# Side-chain swaps in a minibinder against a spore coat protein U domain

The target was a spore coat protein U domain-containing protein from Enterobacteriaceae, and the sequence used may represent one domain of it. Its modelled binding site consisted of a long stretch of loop and the neighbouring strands.

Target sequence: MAIFTMLLSNKSISTTVQASFKISEHIFNGCQISQKKEIDFGNLSIAELVDKRPVAVGEIDVCCTPGVVIGVTLDGGKAASNNQRNMQTPDHKLLSYDIFFDPAYTLLWPPNLNHEYSEATSEPIAIPLYARLDTHNSIPKTGNYQDVINVTVKY

Starting 65-residue minibinder: MLYGVVWKDEHGWSVIVYEADPAHPKKGDPKSGIKLVPFKTLEKVEEYLEKLKEEHPDVEIIWLD

Here is the predicted structure of the unmutated complex.
Amino acid sequence: MAIFTMLLSNKSISTTVQASFKISEHIFNGCQISQKKEIDFGNLSIAELVDKRPVAVGEIDVCCTPGVVIGVTLDGGKAASNNQRNMQTPDHKLLSYDIFFDPAYTLLWPPNLNHEYSEATSEPIAIPLYARLDTHNSIPKTGNYQDVINVTVKY
Amino acid sequence: MLYGVVWKDEHGWSVIVYEADPAHPKKGDPKSGIKLVPFKTLEKVEEYLEKLKEEHPDVEIIWLD
């Protein structure tokens, strides 16, 4: 139905890209992680990919025992190469993307770099994930691009 | 050199404190870990920044927006 329509729109003038990621939770000493918002670039045309660097914002919430200082690490996903994150289609076509700490897309969040957060309270810590596509000045092939990022919380 | 970058988004205020090369203060090339501190109000941000400046008088504060 909706999936059938999306498959039929996978055509000639437009590059349609569906990009999302799944959080793999690693719970240590009473932390809970929930995915509040997927990183979803939606359906993108060739014009959007060539003329703009499309962005999408995801979010995870982390709720830990009050009084601990926590660290958060993101991996490179399933198709990383030389610390470059890539989404891929089922037939392994790649589309690069980056994750940033800030909404101005200036502070890169590299794979496997541990970042310390402030001491936890009883309130959840909202961690936005600012993602931006990088076509490297090339037109990607049409397809359904996905990745999976593992989030690790340490304390 | 120590930097504090401040911004507001739909979740409130954030301050990231990190060390970076003065030649590339905003490029997200930290040489050590990053500390992120969320706040609900600008008032809380300002209190935190005052304490940060007391502890690190040479810190550079950068406001995004």

All structures and changes in binding described here were computed, not measured. Each variant was made from the best design so far, the current lead, and compared with it.

## Variant 1: H11N, L36W and L64W

Together, H11N, L36W and L64W were predicted to destabilize the complex. The swaps replaced a binder loop histidine with a smaller amide and put bulky tryptophans in the third strand and the C-terminal loop. Neither this variant nor the start could be placed reliably on the target, so contacts could not explain the result.

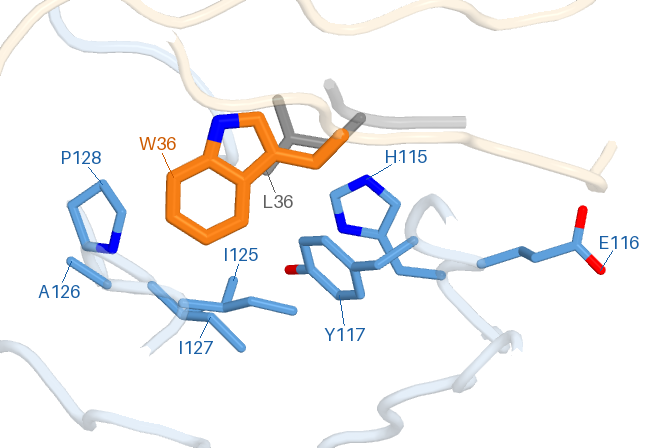
The binder's L36W swap, with the old side chain in gray, the new one in orange, and target residues including H115, E116 and Y117 in blue. Throughout, dashed lines are the polar contacts of just the one model drawn; a bond that most other predictions lack is treated as absent in the text.

## Variant 2: E10D and L64F

E10D with L64F left the predicted stability essentially unchanged. Both were mild swaps in binder loops, one shortening an acid and the other exchanging an aliphatic side chain for an aromatic one. The binding geometry remained uncertain, and neither was kept.

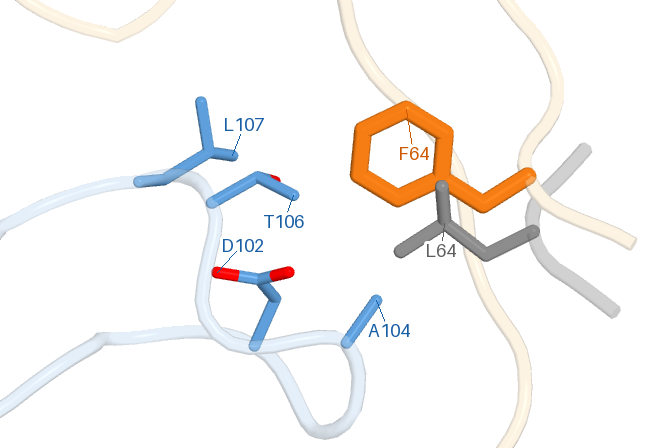
The L64F swap with target residues D102, A104, T106 and L107.

## Variant 3: Y18F and L64A

A less stable complex was predicted for Y18F with L64A. The binder lost a hydroxyl from its second strand and most of a hydrophobic side chain near its C-terminus. Without a dependable model of the interface, the cause stayed unclear.

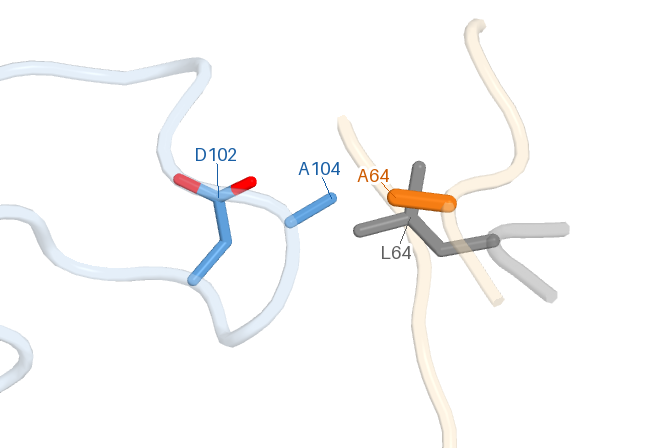
The L64A swap with target residues D102 and A104.

## Variant 4: L64S

L64S alone was predicted neither to stabilize nor to destabilize the complex appreciably. The small polar serine only grazed target A104, suggesting that it added little to the interface. The starting design remained the current lead.

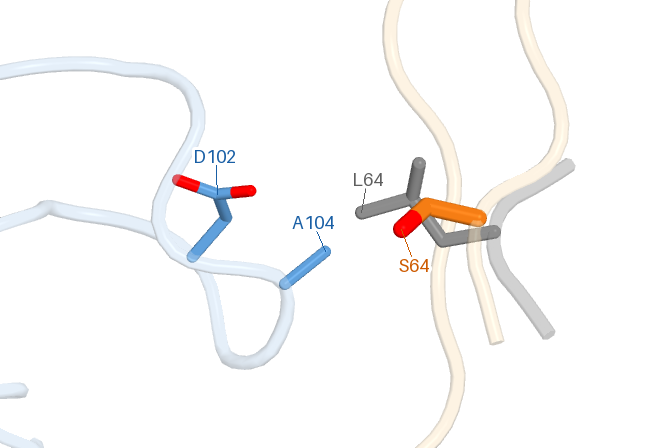
The L64S swap with target residues D102 and A104.

## Variant 5: K26L

K26L was predicted to stabilize the complex. Whereas the lysine version had no reliable placement, the leucine in this binder loop rested against target T106 and L107. A nonpolar side chain probably suited the threonine methyl group and the neighbouring leucine better than a flexible, charged one, which is costly to shield from water. This variant became the current lead.

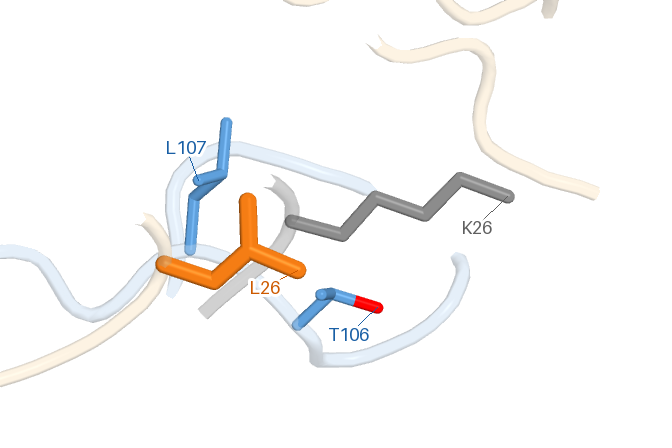
The K26L swap with target residues T106 and L107.

## Variant 6: G28P and I34P

The loop swaps G28P and I34P were predicted to stabilize the complex greatly. Binder G28 had made no persistent contact, but P28 lay against target L107 and L113. P34 preserved the isoleucine's contacts with target L113 and H115 and its backbone hydrogen bond to E116.

Elsewhere, binder L36 gained contact with target F101 and a backbone hydrogen bond to S118, while binder W7 lost contact with target P103. Proline supplies nonpolar surface and restricts the backbone, so the pair may have held the loop in a shape suited to the target strand. Their separate shares were not resolved, and both were carried forward with L26 in the current lead.

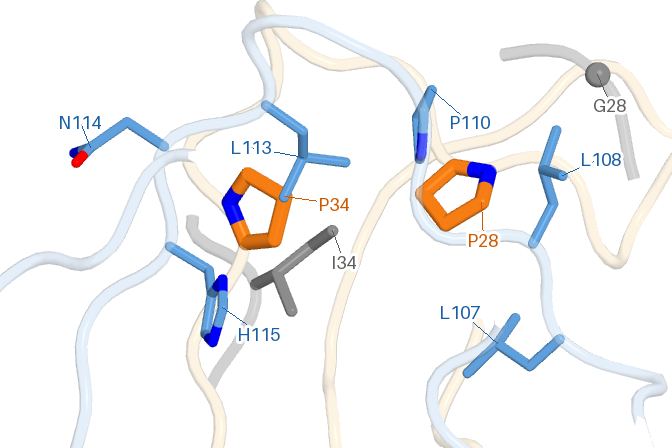
The G28P and I34P swaps with target residues including L107, P110, L113 and H115.

## Variant 7: P34Q

On its own, P34Q was predicted to destabilize the complex. Glutamine still met target L113 and H115 and kept the backbone hydrogen bond to E116, so the contacts did not account for the difference. Proline's advantage may have come from its rigidity or its compact nonpolar ring.

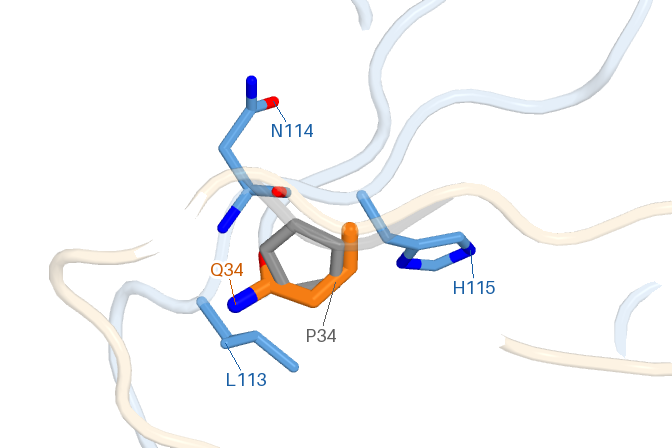
The P34Q swap with target residues L113, N114 and H115.

## Variant 8: W7V, I16G and L64Q

A large destabilization was predicted for W7V, I16G and L64Q, and the binder no longer had a well-defined position. In the current lead, W7 in the first strand covered target F101, D102 and L107, I16 in the second strand met target F101, and L64 lay against target D102 and T106. Shrinking both strand residues probably removed hydrophobic cover from F101, and glycine may also have weakened the binder's sheet.

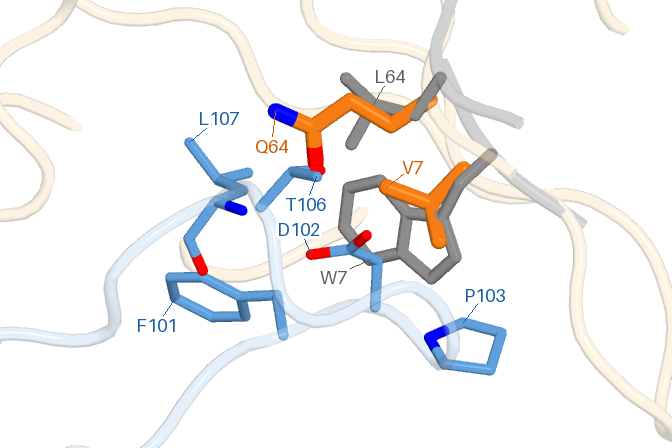
The W7V and L64Q swaps, laid onto the earlier design's pose, with target residues including F101, D102, T106 and L107.

## Variant 9: W7K, P34R and L36Y

Combining W7K, P34R and L36Y was predicted to destabilize the complex severely, and no trustworthy arrangement emerged. Binder W7 and P34 had faced the target's hydrophobic loop residues, and both now became positively charged. Binder L36, which had contacted target F101, H115 and Y117 while its backbone paired with E116 and S118, became bulkier. Any of these changes could have contributed.

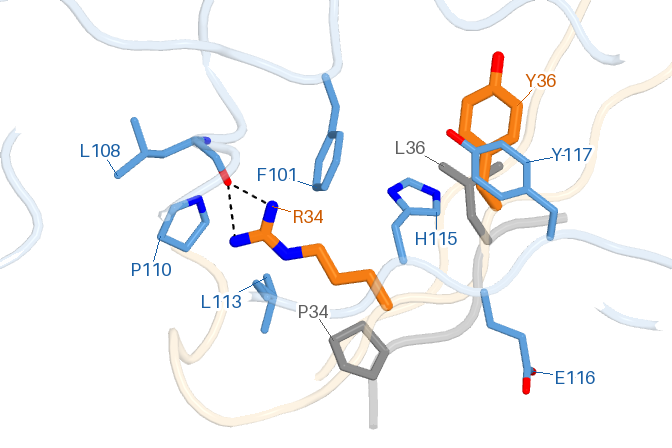
The P34R and L36Y swaps with target residues including F101, L113, H115 and Y117.

## Variant 10: W7F, P28N and P34W

The complex was predicted to be far less stable with W7F, P28N and P34W. Binder F7 retained target F101 and D102 but traded L107 for P103. N28 gave up the proline's contacts with target L107 and L113, instead touching L108 and hydrogen bonding to its backbone.

Binder W34 kept target H115 and the backbone bond to E116, lost L113, and reached F101, L107 and P110. The new contacts apparently did not compensate for the original fit, although no single swap could be blamed.

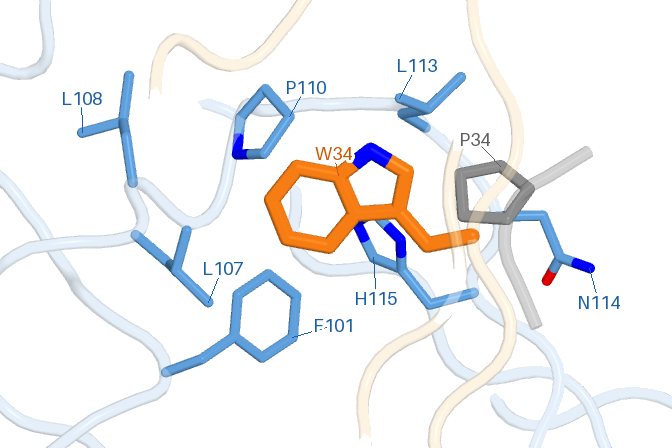
The P34W swap with target residues including F101, L107, P110 and H115.

## Variant 11: W7K

W7K by itself was predicted to destabilize the complex strongly. The tryptophan had spanned target F101, D102 and L107, whereas the lysine variant could not be positioned with confidence. A narrow, charged side chain was probably a poor substitute for a broad ring on this largely nonpolar patch. This swap alone could have been enough to cause a large loss in variant 9.

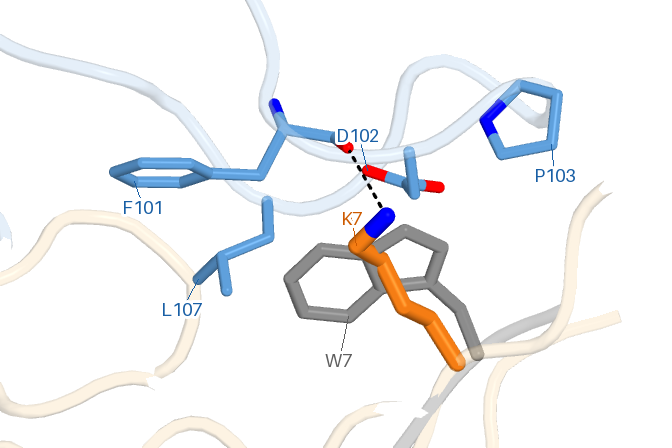
The W7K swap with target residues F101, D102, P103 and L107.

## Variant 12: W7N

W7N was also predicted to destabilize the complex greatly, again leaving the binding geometry unresolved. Because asparagine is neutral, added charge could not explain both single swaps. The more likely common cause was loss of the large aromatic surface against target F101 and L107.

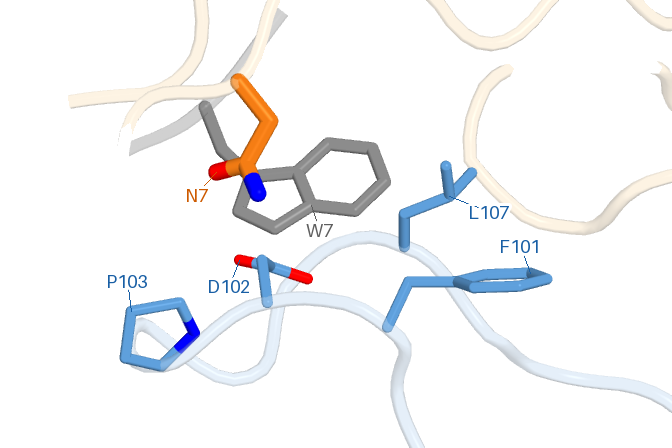
The W7N swap with target residues F101, D102, P103 and L107.

## Variant 13: E10K, I16R and P28Y

Predicted stability fell sharply with E10K, I16R and P28Y, and the interface could not be modelled reliably. Binder E10, in a loop, had sat near the like-charged target E59, so reversing its charge was plausible in principle. However, arginine put a charge where binder I16 had met target F101, and tyrosine replaced the proline facing target L107 and L113. Those changes may have masked any benefit at position 10.

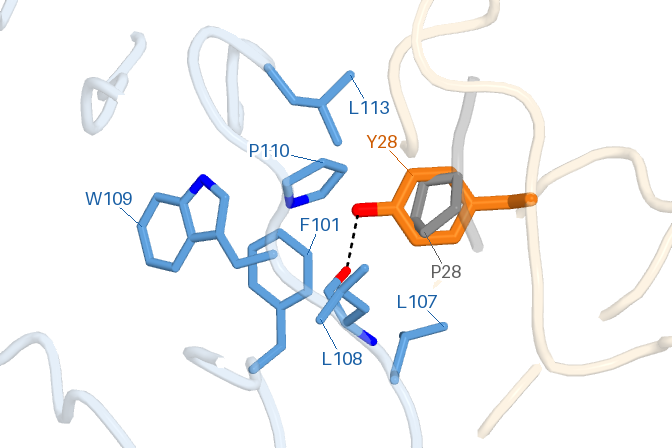
The P28Y swap with target residues including L107, L108, P110 and L113.

## Variant 14: K35H and L36I

K35H and L36I, both in the binder's third strand, were predicted to destabilize the complex. H35 made fuller contact with target E116 than lysine had, and I36 retained the leucine's contacts and backbone hydrogen bonds.

Farther away, binder V5 lost target L107, and binder P28 and P34 both lost target L113, although binder W7 gained target P103. The β-branched isoleucine or the histidine may have shifted the binder's seating. Removing a positive charge beside E116 could also have mattered.

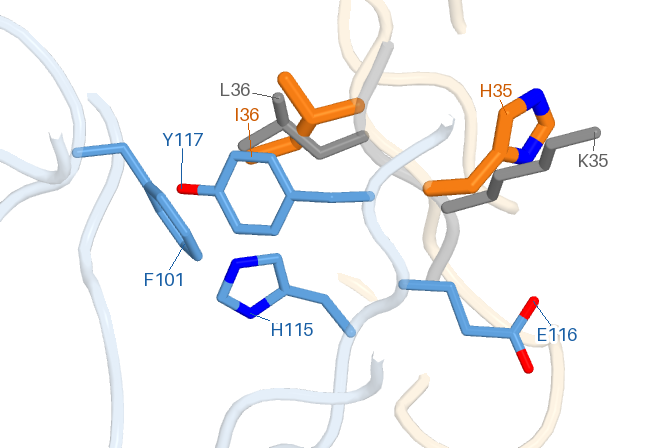
The K35H and L36I swaps with target residues F101, H115, E116 and Y117.

## Variant 15: D9M, L26N and K40H

The loop swaps D9M, L26N and K40H produced a large predicted destabilization, with no dependable placement of the binder. In the current lead, D9 had touched target P103 and hydrogen bonded to Y130, while K40 only brushed target E123. Binder L26 had rested on target T106 and L107, with a backbone hydrogen bond to L108. A penalty for making position 26 polar would fit the K26L result, but loss of the D9 hydrogen bond was another possible cause.

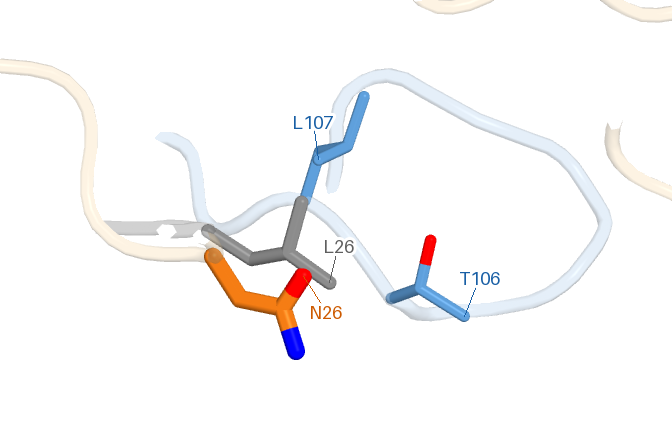
The L26N swap with target residues T106 and L107.

## Variant 16: K8I, I16L and E54K

K8I, I16L and E54K together were predicted to stabilize the complex. Binder L16 kept the contact with target F101 and also reached L107, while binder P28 and P30 gained contact with target P110. Position 8 in the first strand only skimmed target P103 before and after, and position 54 in the helix made no lasting target contact.

The contacts pointed to leucine's shape as a plausible cause, but no variant isolated it. All three swaps were carried into the current lead.

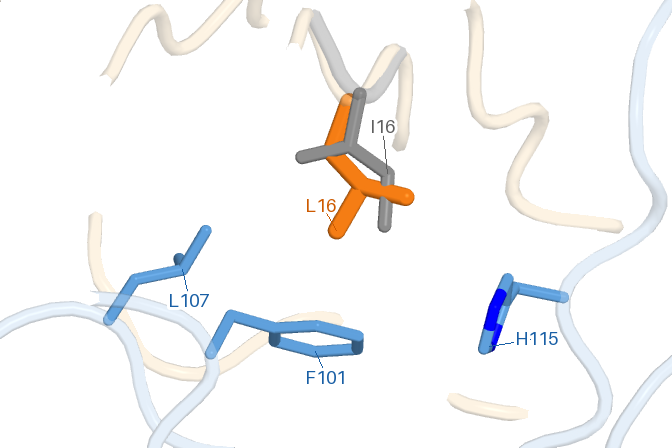
The I16L swap with target residues F101, L107 and H115.

## Variant 17: L16Y and P28M

L16Y with P28M was predicted to destabilize the complex greatly. Binder Y16 kept target F101 and L107 and added H115. M28 kept target P110 and L113 and gained F101, but lost L107 and L108.

The hydrogen bond from binder W7 to the target F101 backbone disappeared, as did binder L26's backbone bond and K27's contact with target L108. The larger side chains may have crowded the space around F101 and displaced the binder loop. Neither swap was kept.

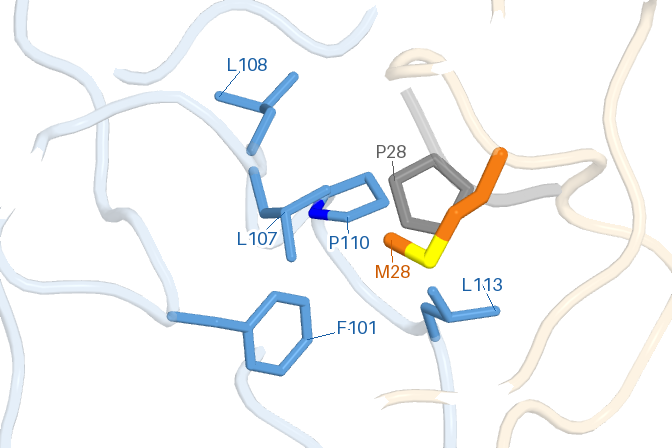
The P28M swap with target residues F101, L107, L108, P110 and L113.

## The final design and what the target favored

The best design overall was variant 16, which carried K8I, I16L, K26L, G28P, I34P and E54K. It was predicted to form a far more stable complex than the start, with a confidently modelled interface.

Final sequence: MLYGVVWIDEHGWSVLVYEADPAHPLKPDPKSGPKLVPFKTLEKVEEYLEKLKKEHPDVEIIWLD

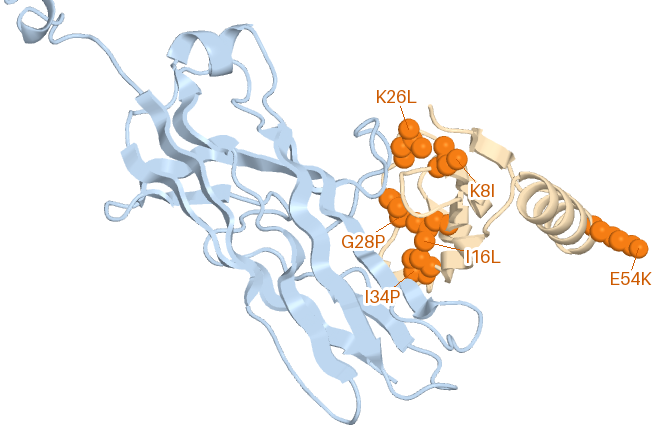
The whole final complex, with the target in pale blue, the binder in pale orange, and side chains that differ from the start as orange spheres.

The predictions favored closely fitted hydrophobic cover over target F101 and L107. Binder W7 and L16 contacted both, with V5 and Y18 adding to the cover on L107. The evidence was clearest for tryptophan at position 7, which also hydrogen bonded to the F101 backbone. Along the target loop from T106 to L113, the preferred binder residues were leucine at 26 and prolines at 28 and 34, supported by P30.

At the adjoining strand, binder P34 and L36 formed backbone hydrogen bonds with target E116, and L36 also bonded to S118 while its side chain met H115 and Y117. Polar contacts included a salt bridge from binder K35 to target E116 and a hydrogen bond from binder H11 to target E59, though neither was tested alone.

The predictions argued against charged or small polar residues at binder position 7, lysine at 26 and glutamine at 34. Less directly, combined swaps argued against glycine or bulky residues at 16 and against replacing P28 or L36. Overall, they favored a broad aromatic anchor surrounded by compact nonpolar side chains and intact backbone pairing, over larger side chains that merely reached more of the target.